Changes to a minibinder against a Pseudomonas aeruginosa TonB-dependent receptor domain-containing protein

Target sequence: MFHNRVRDAIQATDLGPNLAQNRNVGEIVYQGLDLGLRGRPAQRLELGANYSWIDSDWRSSEAGVVTGLPRHKLFAWADWQALEPLHLVLSGEARSRTYSDTGGSRRAAGFALLNLHGEYQASRELALSLALNNLADRRYAYNEGFIEEGRTLWLGMKYRY

Starting 63-residue binder: DDLEISEDGEVPMRMPIDLDGVSREEIREQIRKNFEKHAKELEKNPAPLAVLYRVYALVLAAV

Computed backbone of the complex, before any changes:
Amino acid sequence: MFHNRVRDAIQATDLGPNLAQNRNVGEIVYQGLDLGLRGRPAQRLELGANYSWIDSDWRSSEAGVVTGLPRHKLFAWADWQALEPLHLVLSGEARSRTYSDTGGSRRAAGFALLNLHGEYQASRELALSLALNNLADRRYAYNEGFIEEGRTLWLGMKYRY
Amino acid sequence: DDLEISEDGEVPMRMPIDLDGVSREEIREQIRKNFEKHAKELEKNPAPLAVLYRVYALVLAAV
């Protein structure tokens, strides 16, 4: 028995030139690439990933680094219908370091996170859900000094009556 | 934090539980607090409230 495998073509998207960001700090020039990939290697399994590379530069006498913008970002997921009533999504996000000031002396380290989302159709009327965020309990921050939450669990239900 | 009933007649509920550096007893207490909040929001809706009680029992058994 054969089943068809659907493969997405690799897509590259330029972010385009010149975006004005802050009127009081000069001009920031953005350029970079977005690469996307999505495929269905099995009937019940879909995979995907998105990669962004962004190069930014100041064009003023206040020249420094762009804050809050990682040079590299990766987001990936696996979407799996494990059983007829059971749907699982494993996803990951990875980011390179960022600067939290324009002088480049305050840095938020790069990080990688894994997240799991599951949904179980317990009956026609009842769906249960679970999301585990930051599975590896990574200590991370988007901005230096502002530590984000560690591992958290979200439990949910939907009941149709 | 009012319970939102969707257009499909669904009663969606979500419980955030912090797992970072907490004991099993702390996890159970977070679950209890969330359950009590949602139970109060459903106090005039006996069918979804009954389902919530059963879901709560299952969750506690798993923890």
């Amino acid at each position: 028995m054969f089943h068809n495998r659907v493969r997405d073509a690799i897509q590259a998207t330029d972010l385009g030139p010149n975006l004005a960001q802050n009127r009081n700090v000069g001009e920031i020039v953005y350029q970079g690439l977005d690469l996307g990939l999505r495929g269905r290697p099995a009937q019940r399994l879909e995979l995907g990933a998105n990669y962004s590379w962004i190069d930014s530069d100041w064009r003023s006498s206040e020249a420094g680094v762009v804050t809050g913008l990682p040079r590299h970002k990766l987001f990936a997921w696996a979407d799996w219908q494990a059983l007829e009533p059971l749907h699982l999504v494993l996803s990951g996000e990875a980011r390179s370091r960022t600067y939290s000031d324009t002088g480049g002396s305050r840095r938020a380290a790069g990080f990688a996170l894994l997240n799991l989302h599951g949904e179980y159709q317990a009956s026609r009327e009842l769906a249960l859900s679970l999301a585990l965020n930051n599975l590896a309990d990574r200590r991370y921050a988007y901005n230096e000094g502002f530590i984000e939450e560690g591992r958290t669990l979200w439990l949910g239900m939907k009941y149709r009556y | 934090d009012d319970l939102e009933i969707s257009e499909d007649g669904e009663v969606p509920m979500r419980m955030p539980i912090d797992l970072d550096g907490v004991s099993r007893e702390e996890i159970r207490e977070q679950i209890r607090k969330n359950f009590e909040k949602h139970a109060k929001e459903l106090e005039k809706n006996p069918a979804p409230l009954a389902v919530l009680y059963r879901v709560y029992a299952l969750v506690l058994a798993a923890v």

The site centred on a target strand running from T152 to R160. The binder's second strand paired with it through backbone hydrogen bonds, while the binder's second helix covered target L126, L128, L155, M157, Y159 and Y161. All structures and binding effects described here were predicted by computation, not measured. Each round was compared with the reference, the best design up to that point. Changes always refer to the binder.

1. I17V, in the pairing strand, gave a poorer predicted binder. I17 had lain against target L153 and L155. Valine is one carbon shorter and may have covered these leucines less well, but the variant could not be placed reliably on the target, so the cause remained uncertain.

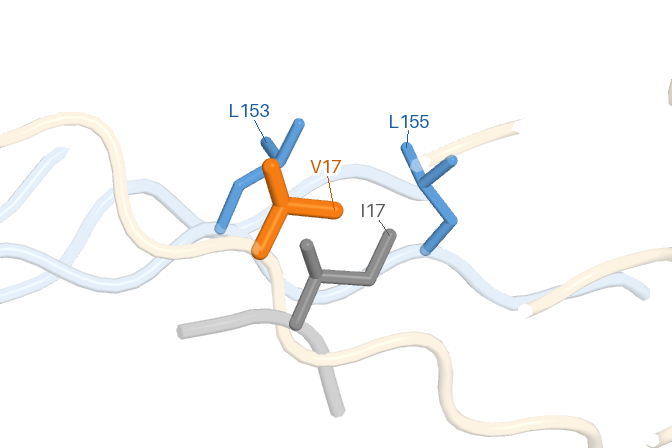
I17V beside target L153 and L155, with the old side chain gray, the new one orange and target residues blue. Here and below, any dashes link polar atoms that lie close in one sampled model; some don't hold up in repeat predictions, and the text doesn't count them.

2. The strand changes V11I, R14A and P16K were together superior by the score and were carried forward. I11 kept valine's contacts with target Y159 and Y161, while A14 gave up arginine's contact with W154. K16 retained proline's contact with W154, reached T152 and formed a salt bridge with E149. Lysine plausibly suited this aromatic and acidic patch, although no change was isolated here.

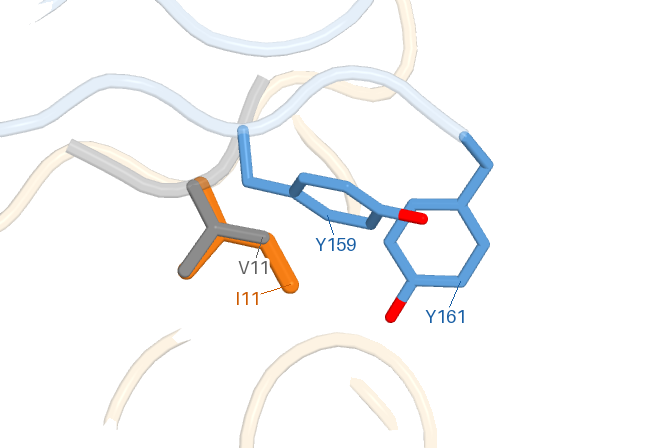
V11I with target Y159 and Y161.

3. P12R, also in the strand, made a better predicted binder and entered the reference. Proline had only grazed target M157 and K158, whereas arginine rested against K158. Two positive side chains are an unlikely source of gain. The benefit may instead have come from removing proline, whose ring restricts the backbone and fits poorly in a strand.

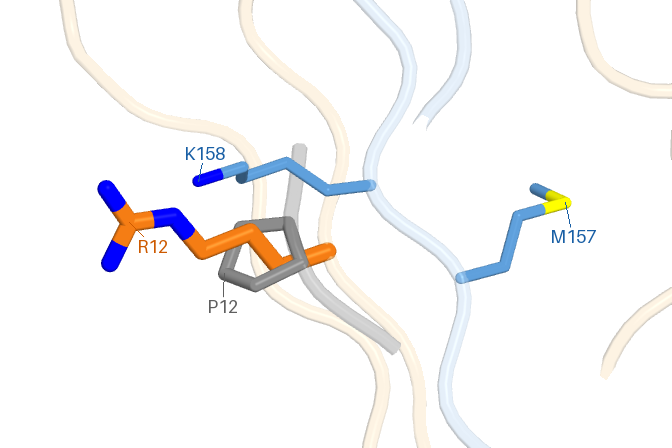
P12R with target M157 and K158.

4. D1T at the amino terminus, with V51A and L52Y in the second helix, proved inferior by the score. Position 1 lost a marginal contact with target W154, and Y52 lay more fully against M157 than leucine had. A51 still touched Y159 but no longer reached L126. Uncovering that leucine may have been costly, though the three effects could not be separated.

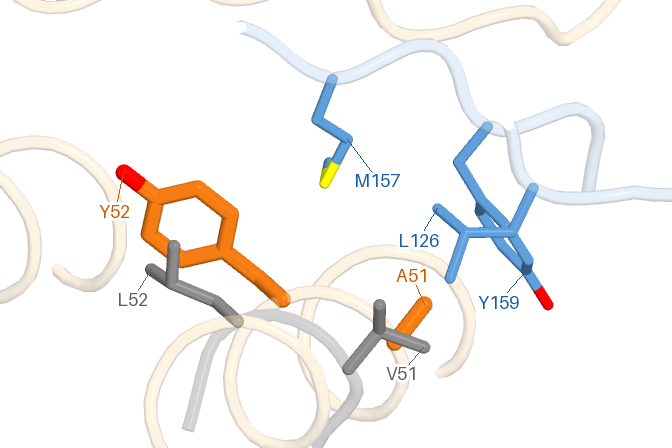
V51A and L52Y with target L126, M157 and Y159.

5. The strand change M15A produced a poorer predicted binder. The backbone hydrogen bond to target L155 survived, but the side-chain contact with it disappeared, as did a contact between binder D20 and target D137. Alanine may have offered too little nonpolar bulk here, or too little preference for a strand conformation.

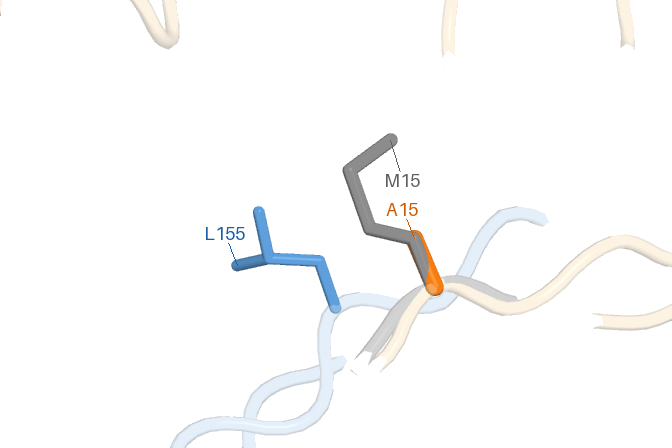
M15A with target L155.

6. R12A left the score about level, and the reference kept R12. Alanine only brushed target M157 and K158, much as proline had. Arginine's contact with K158 therefore appeared dispensable, supporting proline removal as the explanation for round 3.

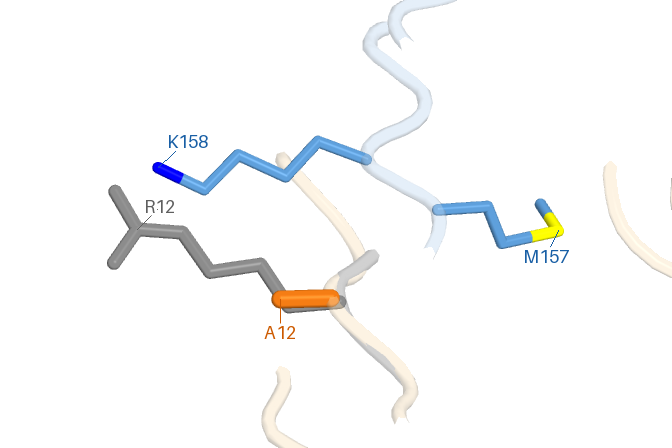
R12A with target M157 and K158.

7. With I17T, the design was inferior by the score. Threonine preserved the backbone hydrogen bond to target L153 but lost isoleucine's side-chain contact with it. A smaller residue bearing a hydroxyl was probably a poor match for this leucine-rich surface.

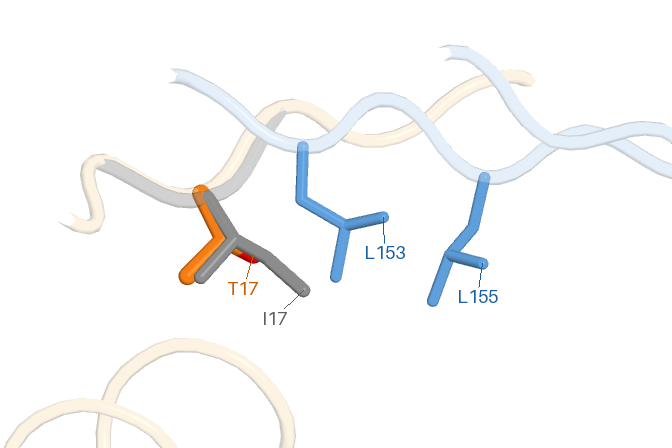
I17T with target L153 and L155.

8. I11V restored the starting residue and yielded a better predicted binder, which became the reference. Both residues made the same backbone hydrogen bond to target Y159. Elsewhere, binder E10 gained contact with target R160, and binder L52 with target M157. The smaller valine may have let its neighbours settle closer. The result also suggested that V11I had not driven the gain in round 2.

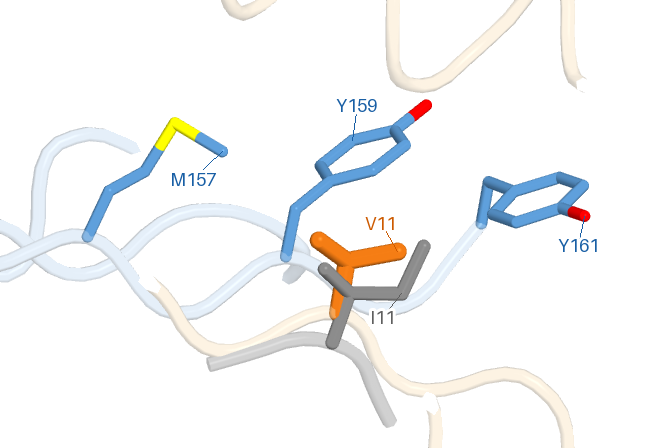
I11V with target M157, Y159 and Y161.

9. Four strand changes, R12L, A14L, K16Y and D18S, together gave a poorer predicted binder. L12 stayed against target K158, L14 reached W154, and S18, like aspartate, made little contact. Y16 still touched T152 and W154, but replaced the salt bridge to E149 with a hydrogen bond. Binder I17 also lost contact with target L155, among other losses. The missing charge pair was one possible cause.

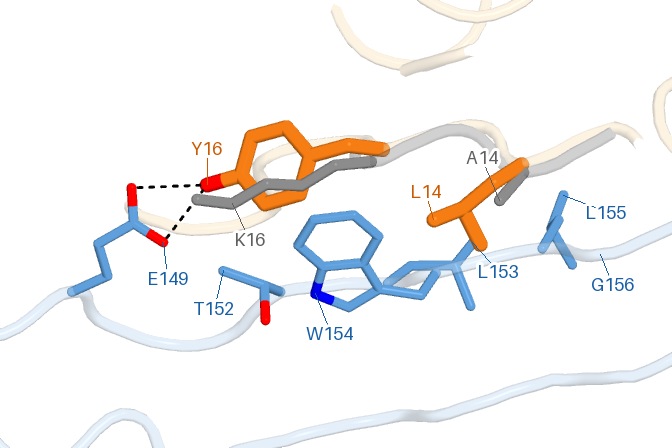
K16Y and A14L with target E149, T152 and W154.

10. R12S was neither superior nor inferior by the score and was not retained. Serine gave up the close contact with target K158, again indicating that this position did not need a long or charged side chain.

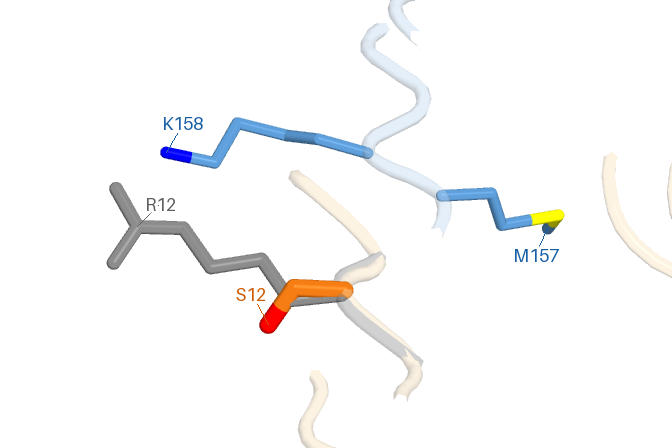
R12S with target M157 and K158.

11. M13H, in the middle of the strand, made a far poorer predicted binder. Histidine kept both the backbone hydrogen bond and the side-chain contact with target M157, so the local contacts did not explain the size of the loss. A rigid, polar ring may have fitted badly where flexible, nonpolar methionine had lain.

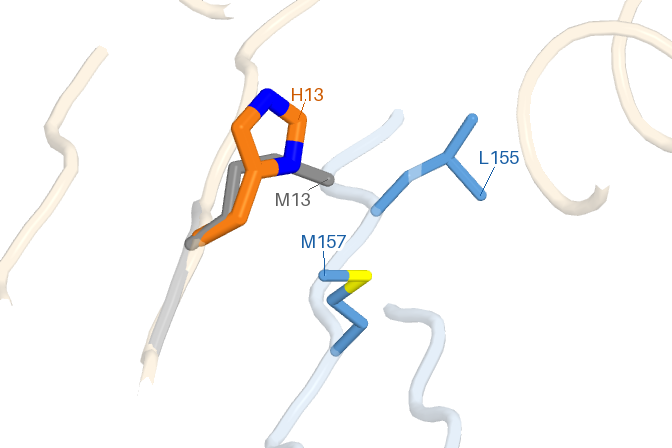
M13H with target L155 and M157.

12. The reversion K16P was far inferior by the score. Proline still touched target W154 but lost T152 and the salt bridge to E149. It also lacks the backbone amide hydrogen used in strand pairing. Either defect could have contributed, and the result pointed to P16K as an important part of round 2.

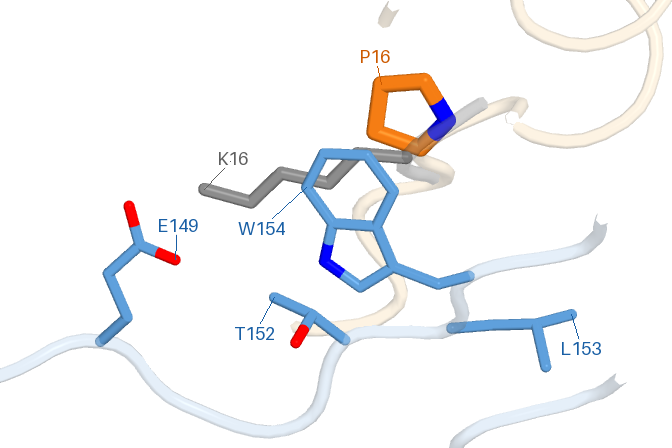
K16P with target E149, T152 and W154.

13. E10I and I17V in the strand, with N34H in the first helix, gave an about equally good predicted binder, and the reference stood. I10 touched target K158 and R160 as glutamate had, and position 34 stayed clear of the target. V17 kept L153 but lost L155. Binder G9 gained a backbone hydrogen bond to target Y161, and binder V11 also touched that tyrosine, possibly offsetting a cost from I17V.

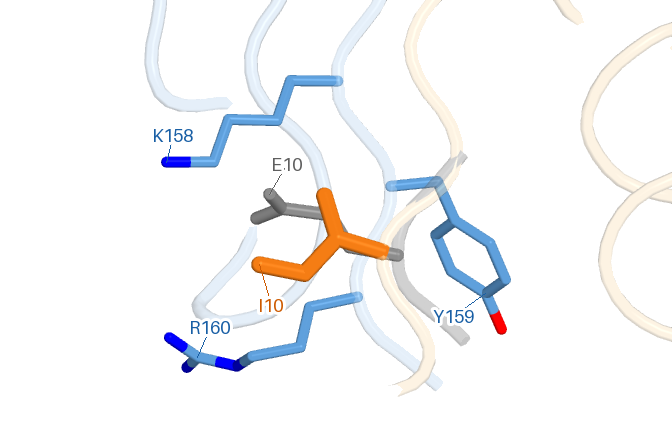
E10I with target K158, Y159 and R160.

14. R12E scored about the same as the reference and was not adopted. Glutamate stayed against target K158 and added a salt bridge to it. That even a charge reversal made little difference suggested a position exposed to water, where charge pairs often contribute little.

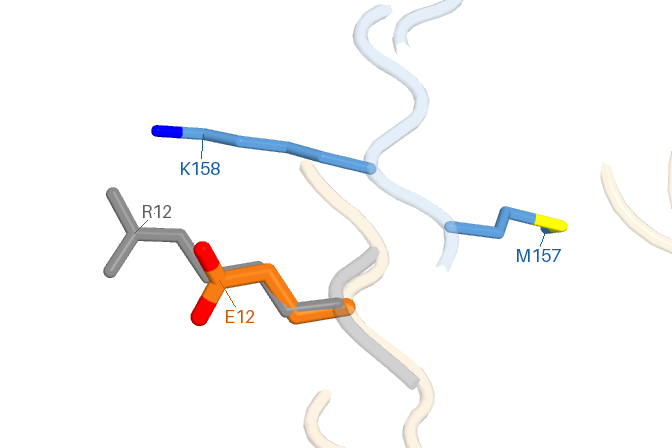
R12E with target M157 and K158.

15. Combining E10F, I17A and D18K in the strand with L52V in the second helix gave a design inferior by the score. F10 maintained contact with target K158 and R160, V52 with M157, and K18 gained a salt bridge to E149. A17, however, lost side-chain contact with both L153 and L155. That loss was a plausible cause, consistent with rounds 1 and 7, but was not isolated.

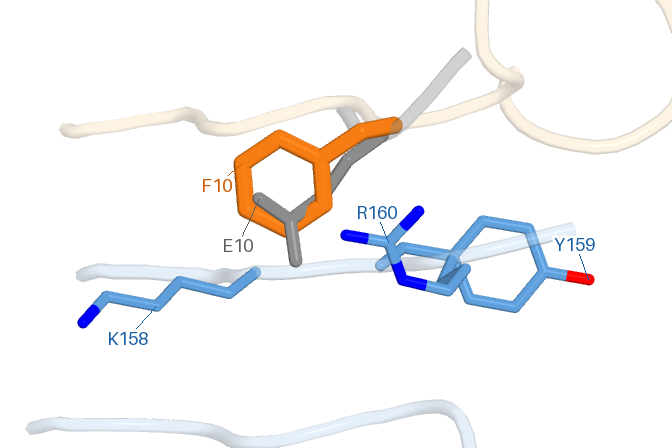
E10F with target K158, Y159 and R160.

16. D20K, in the loop after the strand, was a poorer predicted binder. Aspartate had sat near the similarly charged target D137, and lysine turned this into a salt bridge while still touching G150. However, the backbone hydrogen bond to R151 was lost. That bond may have mattered more than the new charge pair.

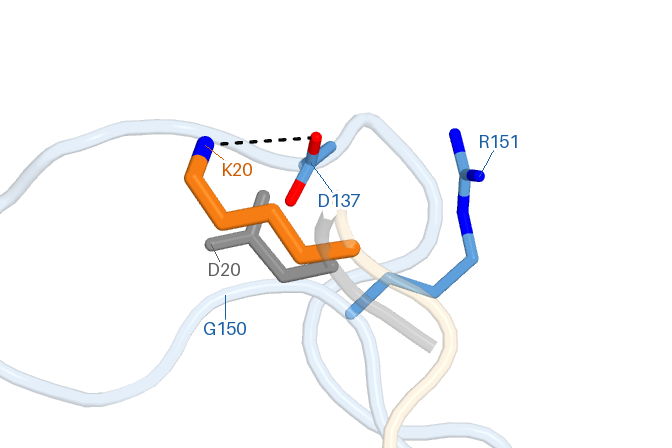
D20K with target D137, G150 and R151.

17. E10I, M15V, D18Y and D20S were jointly superior by the score and formed the new reference. S20 replaced the charge repulsion at target D137 with a hydrogen bond and, unlike lysine, kept the backbone bond to R151. Y18 rested against T152, which aspartate had scarcely reached. I10 stayed against K158 and R160, and binder G9 and V11 engaged target Y161. V15 lost side-chain contact with L155, and binder I17 with L153 and L155, although both kept their backbone bonds. Relief of repulsion and the strand preference of valine and isoleucine may have outweighed these losses, but no single change could be credited.

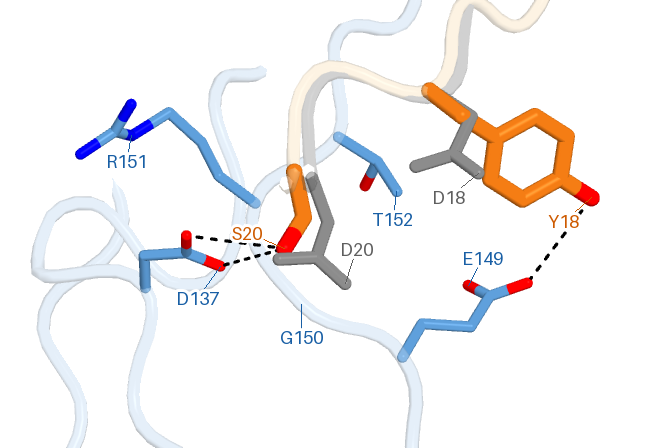
D20S and D18Y with target D137, G150, R151 and T152.

The round 17 design was the best overall. It was a far better predicted binder than the start, with a confidently modelled interface, and carried E10I, P12R, R14A, M15V, P16K, D18Y and D20S.

Final sequence: DDLEISEDGIVRMAVKIYLSGVSREEIREQIRKNFEKHAKELEKNPAPLAVLYRVYALVLAAV

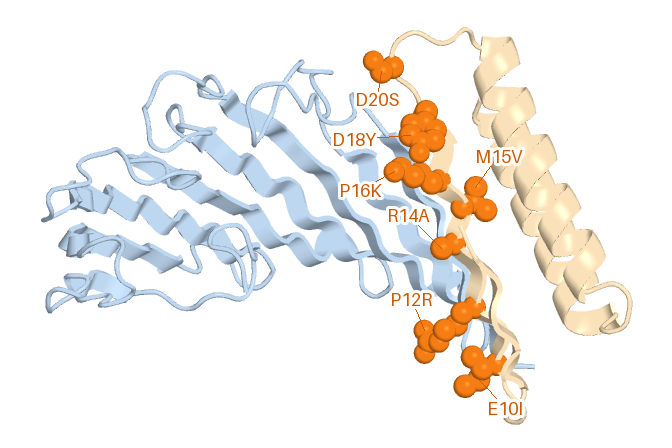
The final complex, with the target pale blue, the binder pale orange and side chains that differ from the start as orange spheres.

For this target, the predictions favored an extended binder strand, with positions 9, 11, 13, 15, 17, 19 and 20 hydrogen bonded to the target backbone from Y161 to R151. Its nonpolar face did best with valine at 11, methionine at 13 and isoleucine at 17. Position 15 accommodated methionine or, alongside other changes, valine. On the other face, lysine at 16 was favored beside target E149 and W154, while position 12 accepted small or charged residues alike. The best design also had isoleucine at 10, tyrosine at 18 and a small, neutral serine at 20 beside target D137, and kept binder P48, V51, L52, V55 and V59 over the target's hydrophobic surface.

The predictions disfavored proline at 12 or 16, histidine at 13, alanine at 15, smaller or polar residues at 17, and lysine at 20. An added salt bridge did not by itself improve predicted binding, and one gained at the expense of a backbone hydrogen bond accompanied a decline.